Target, a cytochrome c from Pseudomonadota: MNYRLAMATLAGALVASLSHAQGVVKGDPAKAQPTITQVCAVCHGTDGNSLTPVNPSLAGQHPEYTLKQLTNFKAQGGKPAERINAVMAGMVANLSADDMSNLAAYFASQKPKPRAARDPELAKIGQAIYRGGIMAKGVAACASCHSPNGAGMPTQFPRLSGQYAEYTEAQLNAFRAGERANDPNRMMRAIAAKLSDREIKALAEYMAGLR

Starting design, a 71-residue minibinder: SKKLEFKQLFAFFKHLAELIENGQPEIIKKNPFVIKLLKKYIEKIEKERPEMTEEEKENIEKLKKFLEELK

Here is the predicted structure of the unmutated complex.
Amino acid sequence: MNYRLAMATLAGALVASLSHAQGVVKGDPAKAQPTITQVCAVCHGTDGNSLTPVNPSLAGQHPEYTLKQLTNFKAQGGKPAERINAVMAGMVANLSADDMSNLAAYFASQKPKPRAARDPELAKIGQAIYRGGIMAKGVAACASCHSPNGAGMPTQFPRLSGQYAEYTEAQLNAFRAGERANDPNRMMRAIAAKLSDREIKALAEYMAGLR
Amino acid sequence: SKKLEFKQLFAFFKHLAELIENGQPEIIKKNPFVIKLLKKYIEKIEKERPEMTEEEKENIEKLKKFLEELK
């Protein structure tokens, strides 16, 4: 009798502890304003809608993903950065963990601007891969993790919809080459390793117009 | 790795040069941290002297002229 009550109490405490350990990224968008204006906006826009195709839009991105990327660009404890980018490494070098949390909260609150695919035929090829994967290669549908509309899923799976095709292509190429290696359990590297150049371009084109 | 790093720096220079060309230099001028990084990265390119396209050379020259005008 006492073991069952004790187990239920411990299980309840473990669930509460796991919920606290998994706590939502806490940040104050208002405290991000100086950093946004002075550091981020020159490339990513004041509202996180990027000014050029080589720089990603950050607007509407899940805050846990943004916080992870900001953290991963920064070299820490004498170890190299988990995500290598010479420009972003410089931009984040002096940001505190609180700064990064505030930025993550700010960009998550911004509304992403829609974009359109420029090549409808290529986008059709991308749609087939995004929705259905590539059975012969063992490539799972992208939608199974990133959602059918590309909005992603909180915590692990970023928003892909509306991102510049040039940026998306560059990231898929970087994962395939192992140059970007901050993906948990090698999930994106394993997928990208199976994609051809044409398949990468097609996915990037489709995702750019995805809503 | 050094090849990737330079590619990233050249993309940054191109972005800033385009802001200037499109009449938006104030975005750069009011960002002292970005100006500090720009100077640091130009010095790195000049010391390491990677191969550059004509466009890459032109973007750097525009940025160097811009930095001189800020003095």

The site on the target includes the helical residues Thr37, Gln38, Val39, Ala41, Val42, Cys43, Val87, Gly90 and Met91, and the loop residues Thr52, Val54, Asn55, Ile84, Asn85, Ala86 and Glu179. All structures here are computer models, and the outcomes are predicted from them rather than measured. Each trial changes the working design, the best binder so far.

Trial 1. Binder Asn31 sits in the loop before helix 3 and rests against target Gln38. Should N31S go into the affinity-maturation round?

Prediction: Yes; it seems to boost binding greatly. Ser31 keeps the Gln38 contact and hydrogen-bonds to the backbone of target Thr37. Binder Val34 gains contact with target Val39 and Met91, while binder Gln8 loses its bond to the target's Ile84 backbone. The smaller side chain may let the loop settle closer. N31S joins the working design.

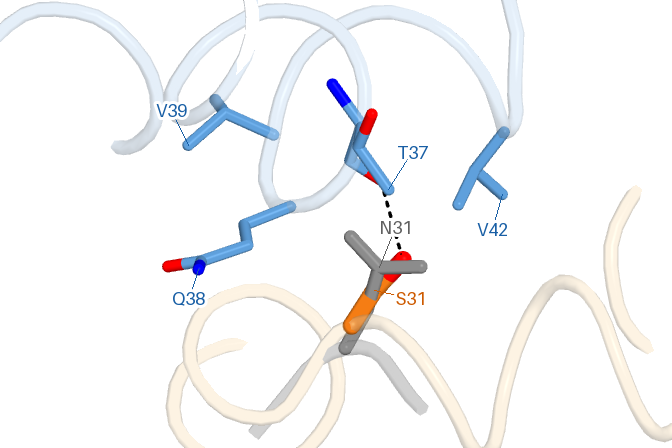
N31S, with the old side chain in gray, the new one in orange, and target Thr37, Gln38, Val39 and Val42 in blue. Each close-up shows one of several predicted models, with close polar atoms joined by dashes; the text goes by what most predictions agree on, which may be fewer bonds.

Trial 2. Binder Leu4, near the start of helix 1, lies against target Glu179. How is L4E expected to compare with the working design?

Prediction: Likely comparable. Glu4 only grazes Glu179, as might be expected of two negative side chains, so the leucine contact probably contributes little. Leu4 stays.

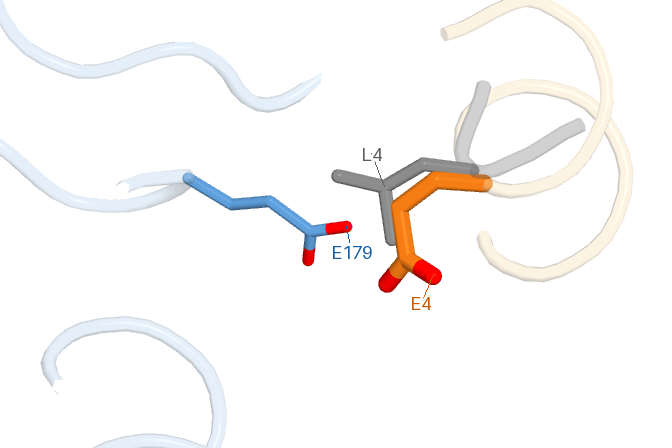
L4E beside target Glu179.

Trial 3. Binder Val34, in helix 3, touches target Val39, Val42 and Met91. Does the V34M variant gain or lose affinity?

Prediction: Neither; modelled affinity is essentially unchanged. Met34 meets the same hydrophobic residues. Nearby, binder Ser31 shifts its hydrogen bonding from target Thr37 to Gln38, which the backbone of binder Lys30 also engages. The patch seems to accept either nonpolar side chain. Val34 stays.

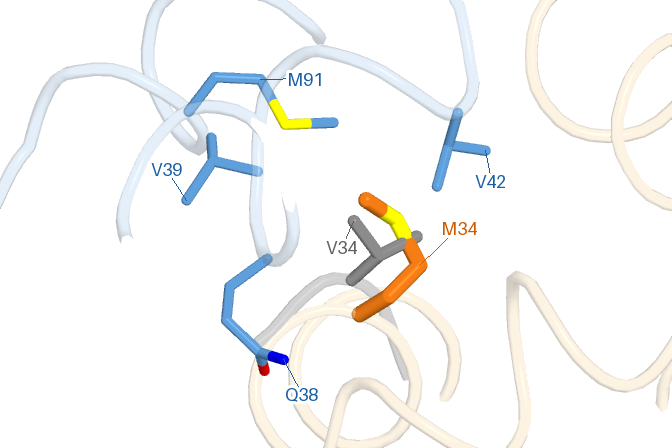
V34M with target Gln38, Val39, Val42 and Met91.

Trial 4. Binder Phe12, in helix 1, packs against target Val87 and Met91. Is F12W worth taking into affinity maturation?

Prediction: No; it seems to undermine binding severely. Trp12 reaches the same residues, and binder Val34 loses touch with target Val39. The contacts hardly explain so large a drop, but the indole may be too bulky here. Phe12 stays.

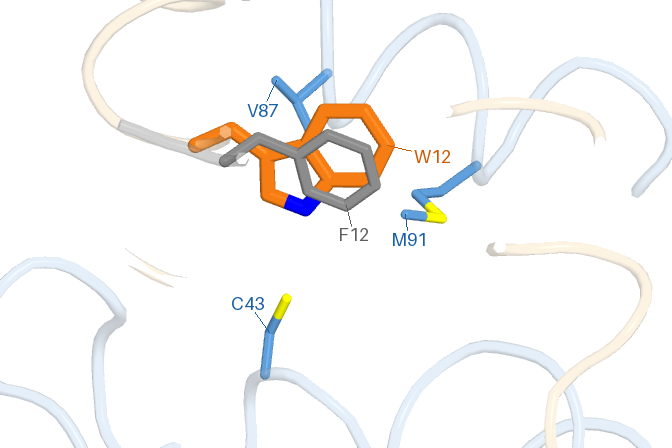
F12W with target Cys43, Val87 and Met91.

Trial 5. Binder Ser31 bonds to the backbone of target Thr37 and touches Gln38. What binding outcome is expected for S31Y?

Prediction: Likely much weaker than the working design. Tyr31 retains the hydrogen bond and spreads across target Thr37, Gln38 and Val42, while binder Val34 comes away from target Val39. The ring may prop the loop off the surface despite its broader contact. Ser31 stays.

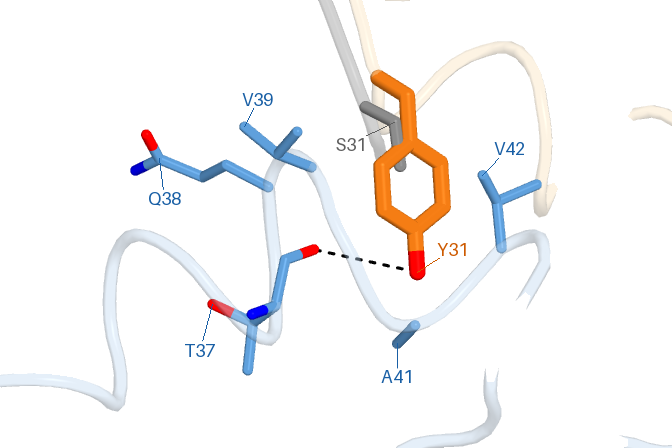
S31Y with target Thr37, Gln38, Val39, Ala41 and Val42.

Trial 6. Binder Phe33, in helix 3, lies on target Val39 and Met91. Does F33L raise or lower affinity?

Prediction: It raises the computed affinity. Leu33 keeps only the Val39 contact. Binder Glu5 also loses contact with target Ala86, and binder Val34 with target Val39. These losses do not explain the gain, though a smaller hydrophobic side chain may fit more comfortably. F33L is carried forward.

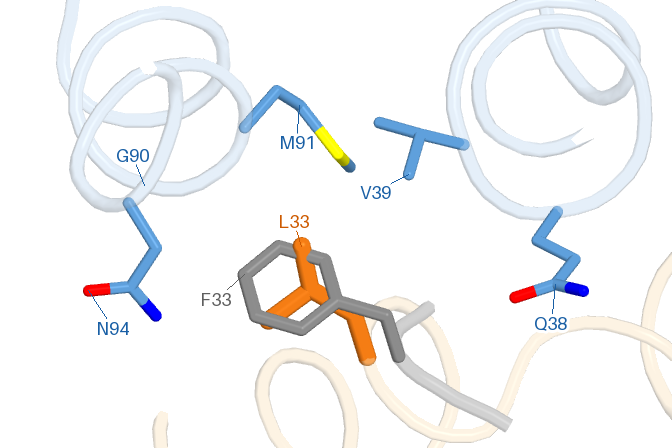
F33L with target Gln38, Val39, Gly90, Met91 and Asn94.

Trial 7. In the working design, now N31S+F33L, binder Ser31 touches target Gln38 and bonds to its backbone. Should S31D go forward to affinity maturation?

Prediction: No; it seems to weaken binding sharply. The model cannot place this variant on the target with confidence, so its contacts are unknown. Aspartate is larger than serine, and its charge could be unwelcome near backbone carbonyls. Ser31 stays.

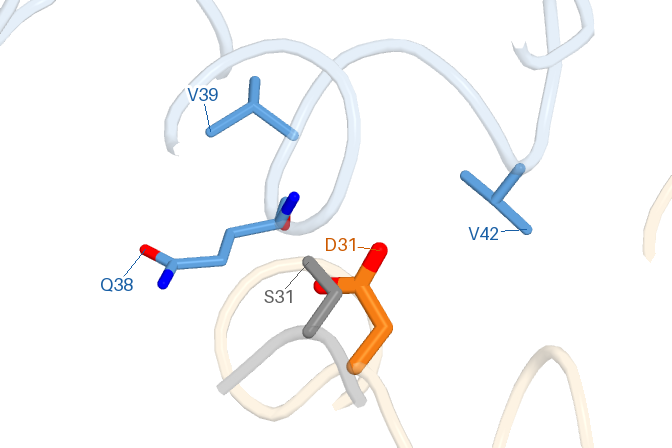
S31D with target Gln38, Val39 and Val42.

Trial 8. Binder Glu18, in helix 1, makes no lasting contact with the target. How is binding expected to respond to E18D?

Prediction: It likely stays about level. Asp18 also makes no consistent contact. Shortening a side chain outside the interface while keeping its charge probably alters little. Glu18 stays.

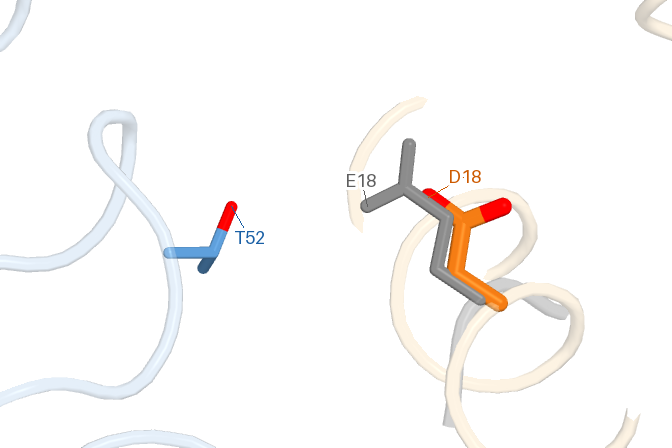
E18D with target Thr52.

Trial 9. Binder Phe12 still rests on target Val87 and Met91. Does the F12M variant gain or lose affinity?

Prediction: Neither; computed affinity is about the same. Met12 holds on to Val87 but gives up Met91. A flexible nonpolar chain can apparently stand in for the ring, so aromaticity seems dispensable. Phe12 stays.

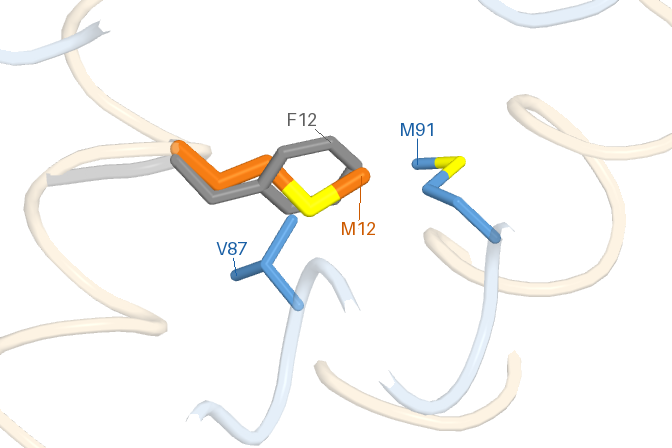
F12M with target Val87 and Met91.

Trial 10. Binder Leu16, in helix 1, just brushes target Val42. Does L16Y belong in the affinity-maturation round?

Prediction: No; it seems to damage binding badly. No reliable bound arrangement emerges, leaving the cause uncertain. Tyrosine may crowd the interface or disturb the packing of the binder's own helices. Leu16 stays.

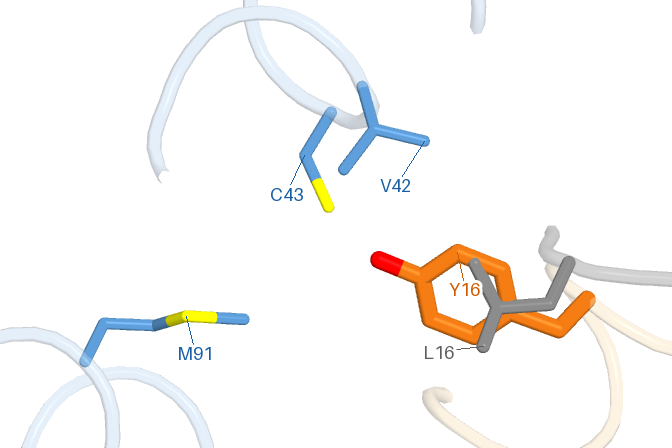
L16Y with target Val42, Cys43 and Met91.

Trial 11. Binder Leu4 remains against target Glu179. What is the expected outcome of L4P?

Prediction: Binding is likely comparable to the working design. Pro4 preserves the Glu179 contact. Proline usually disrupts a helix but is often tolerated in the first turn, which may be why it costs so little here. Leu4 stays.

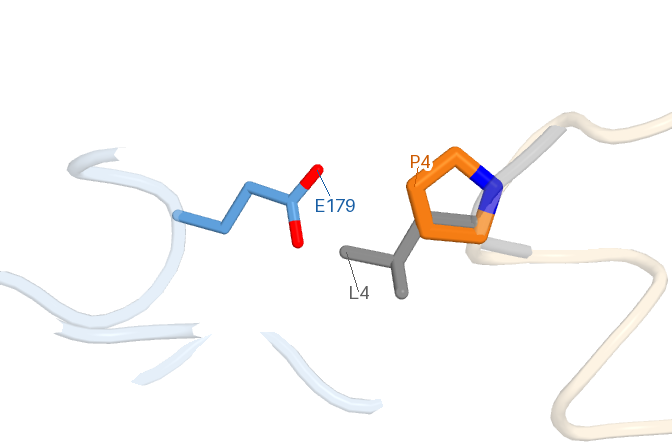
L4P beside target Glu179.

Trial 12. F12Y adds a hydroxyl to binder Phe12, the ring that meets target Val87 and Met91. Does affinity rise or fall?

Prediction: Modelled affinity falls, though less steeply than with tryptophan. Tyr12 keeps both contacts, and binder Glu5, His15 and Leu33 gain contact with target Ala86, Val42 and Met91, respectively. The hydroxyl has no evident partner on the target. Together, the variants suggest that this spot prefers a nonpolar side chain no larger than phenylalanine. Phe12 stays.

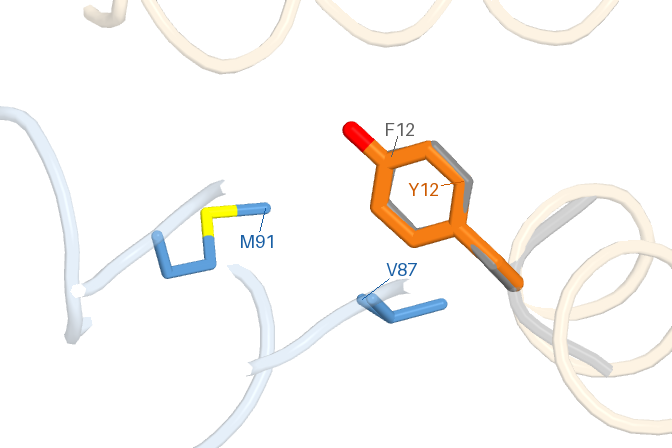
F12Y with target Val87 and Met91.

Trial 13. Binder Ser31 lies against target Gln38 and bonds to its backbone. Should S31N, which restores the starting residue, go into affinity maturation?

Prediction: No; it seems to undermine binding heavily. Asn31 touches Gln38 without the hydrogen bond, and binder Val34 loses target Met91. The missing bond cannot be the whole story at this position, since tyrosine kept a backbone bond and also fared poorly. Serine's small size is the likelier common explanation. Ser31 stays.

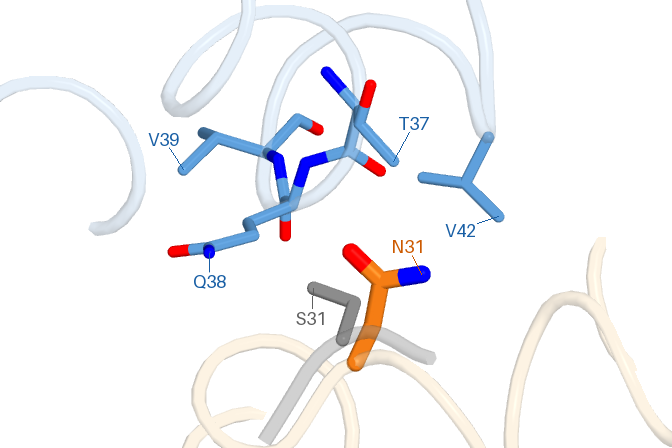
S31N with target Thr37, Gln38, Val39 and Val42.

Trial 14. Binder Tyr41, in helix 3, hydrogen-bonds to the backbone of target Ala86. How is Y41A expected to compare with the working design?

Prediction: Binding is likely impaired. Ala41 makes no sustained contact with the target, although binder Leu33 picks up target Met91. Alanine has neither the reach nor the hydroxyl of tyrosine, and losing the backbone bond is a plausible cause. Tyr41 stays.

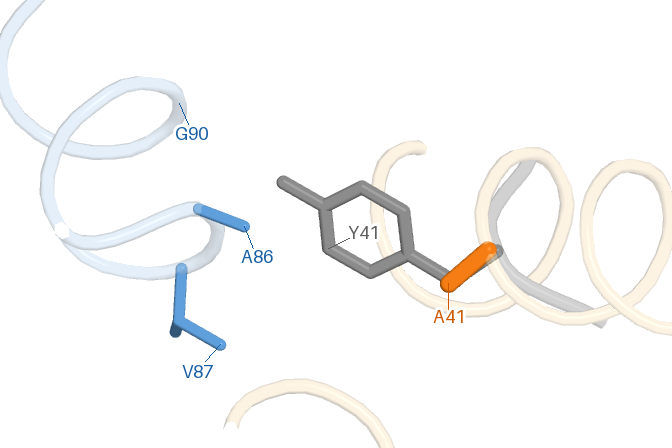
Y41A with target Ala86, Val87 and Gly90.

Trial 15. Binder Gln8, in helix 1, touches target Asn85 and bonds to the backbone of Ala86. Does the Q8W variant gain or lose affinity?

Prediction: It loses a great deal of its computed affinity. Trp8 still meets Asn85, but the hydrogen bond is gone. A slim, flexible amide can probably reach this loop's backbone in a way that a rigid indole cannot. Gln8 stays.

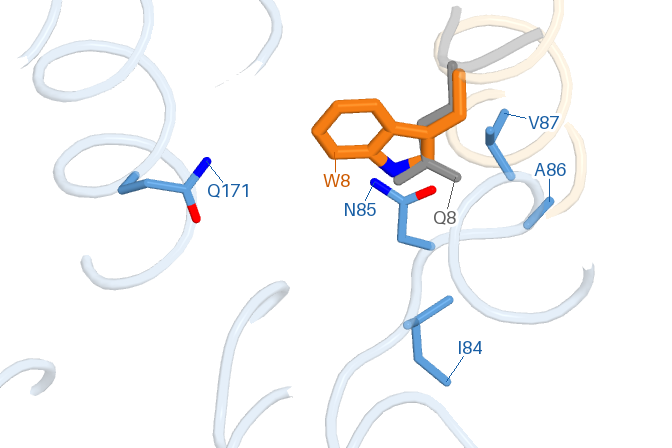
Q8W with target Ile84, Asn85, Ala86, Val87 and Gln171.

Trial 16. Binder Leu37, in helix 3, packs against target Gly90 and Met91. Should L37N go into the affinity-maturation round?

Prediction: Yes; it seems to strengthen binding. Asn37 keeps both contacts and adds a hydrogen bond to the Gly90 backbone. On helix 1, binder Glu5 now meets target Ile84 and Ala86, and binder Leu9 also meets Ala86. Glycine leaves its backbone accessible, which probably suits an amide of roughly leucine's size. L37N is carried forward.

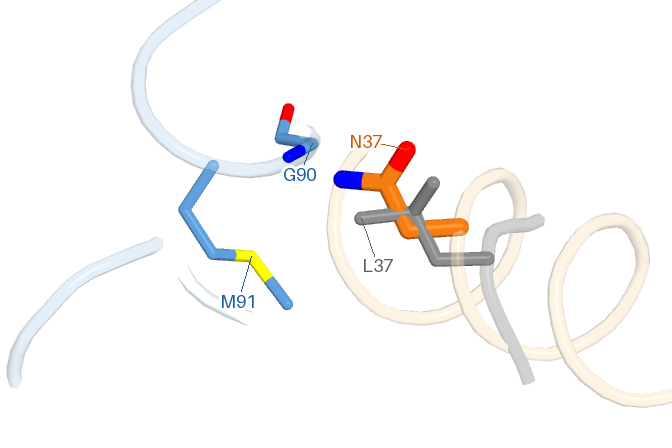
L37N with target Gly90 and Met91.

The best design overall is N31S+F33L+L37N. It is predicted to bind far better than the starting design, and its interface is modelled with confidence.

Final design: SKKLEFKQLFAFFKHLAELIENGQPEIIKKSPLVIKNLKKYIEKIEKERPEMTEEEKENIEKLKKFLEELK

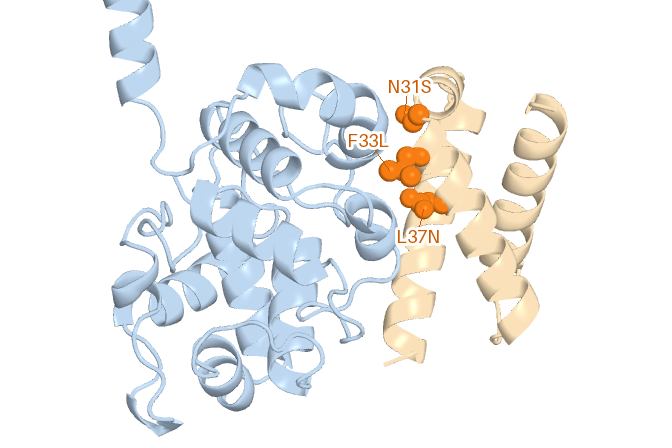
The whole final complex, with the target in pale blue, the binder in pale orange and the side chains that differ from the start as orange spheres.

For this target, the predictions favor modestly sized nonpolar side chains over the patch formed by its Val39, Val42, Val87 and Met91. On the binder, that means phenylalanine or methionine at 12, leucine rather than phenylalanine at 33, and valine or methionine at 34.

Around that patch, they favor polar side chains that reach the target's backbone. In the final model, binder Gln8 bonds to target Ala86, Ser31 to Gln38, Asn37 to Gly90, and Tyr41 to Val87. Binder His15 bonds to the backbone of target Val42, Ile27 touches that same residue, and Ser1 bonds to target Glu179, but these positions are untested. Binder positions 4 and 18 tolerate the changes tried.

The predictions argue against tryptophan at binder positions 8 and 12, tyrosine at 12, 16 and 31, aspartate or asparagine at 31, and trimming Tyr41 to alanine. None of the larger aromatic replacements improves predicted binding, even where it adds contact with the target.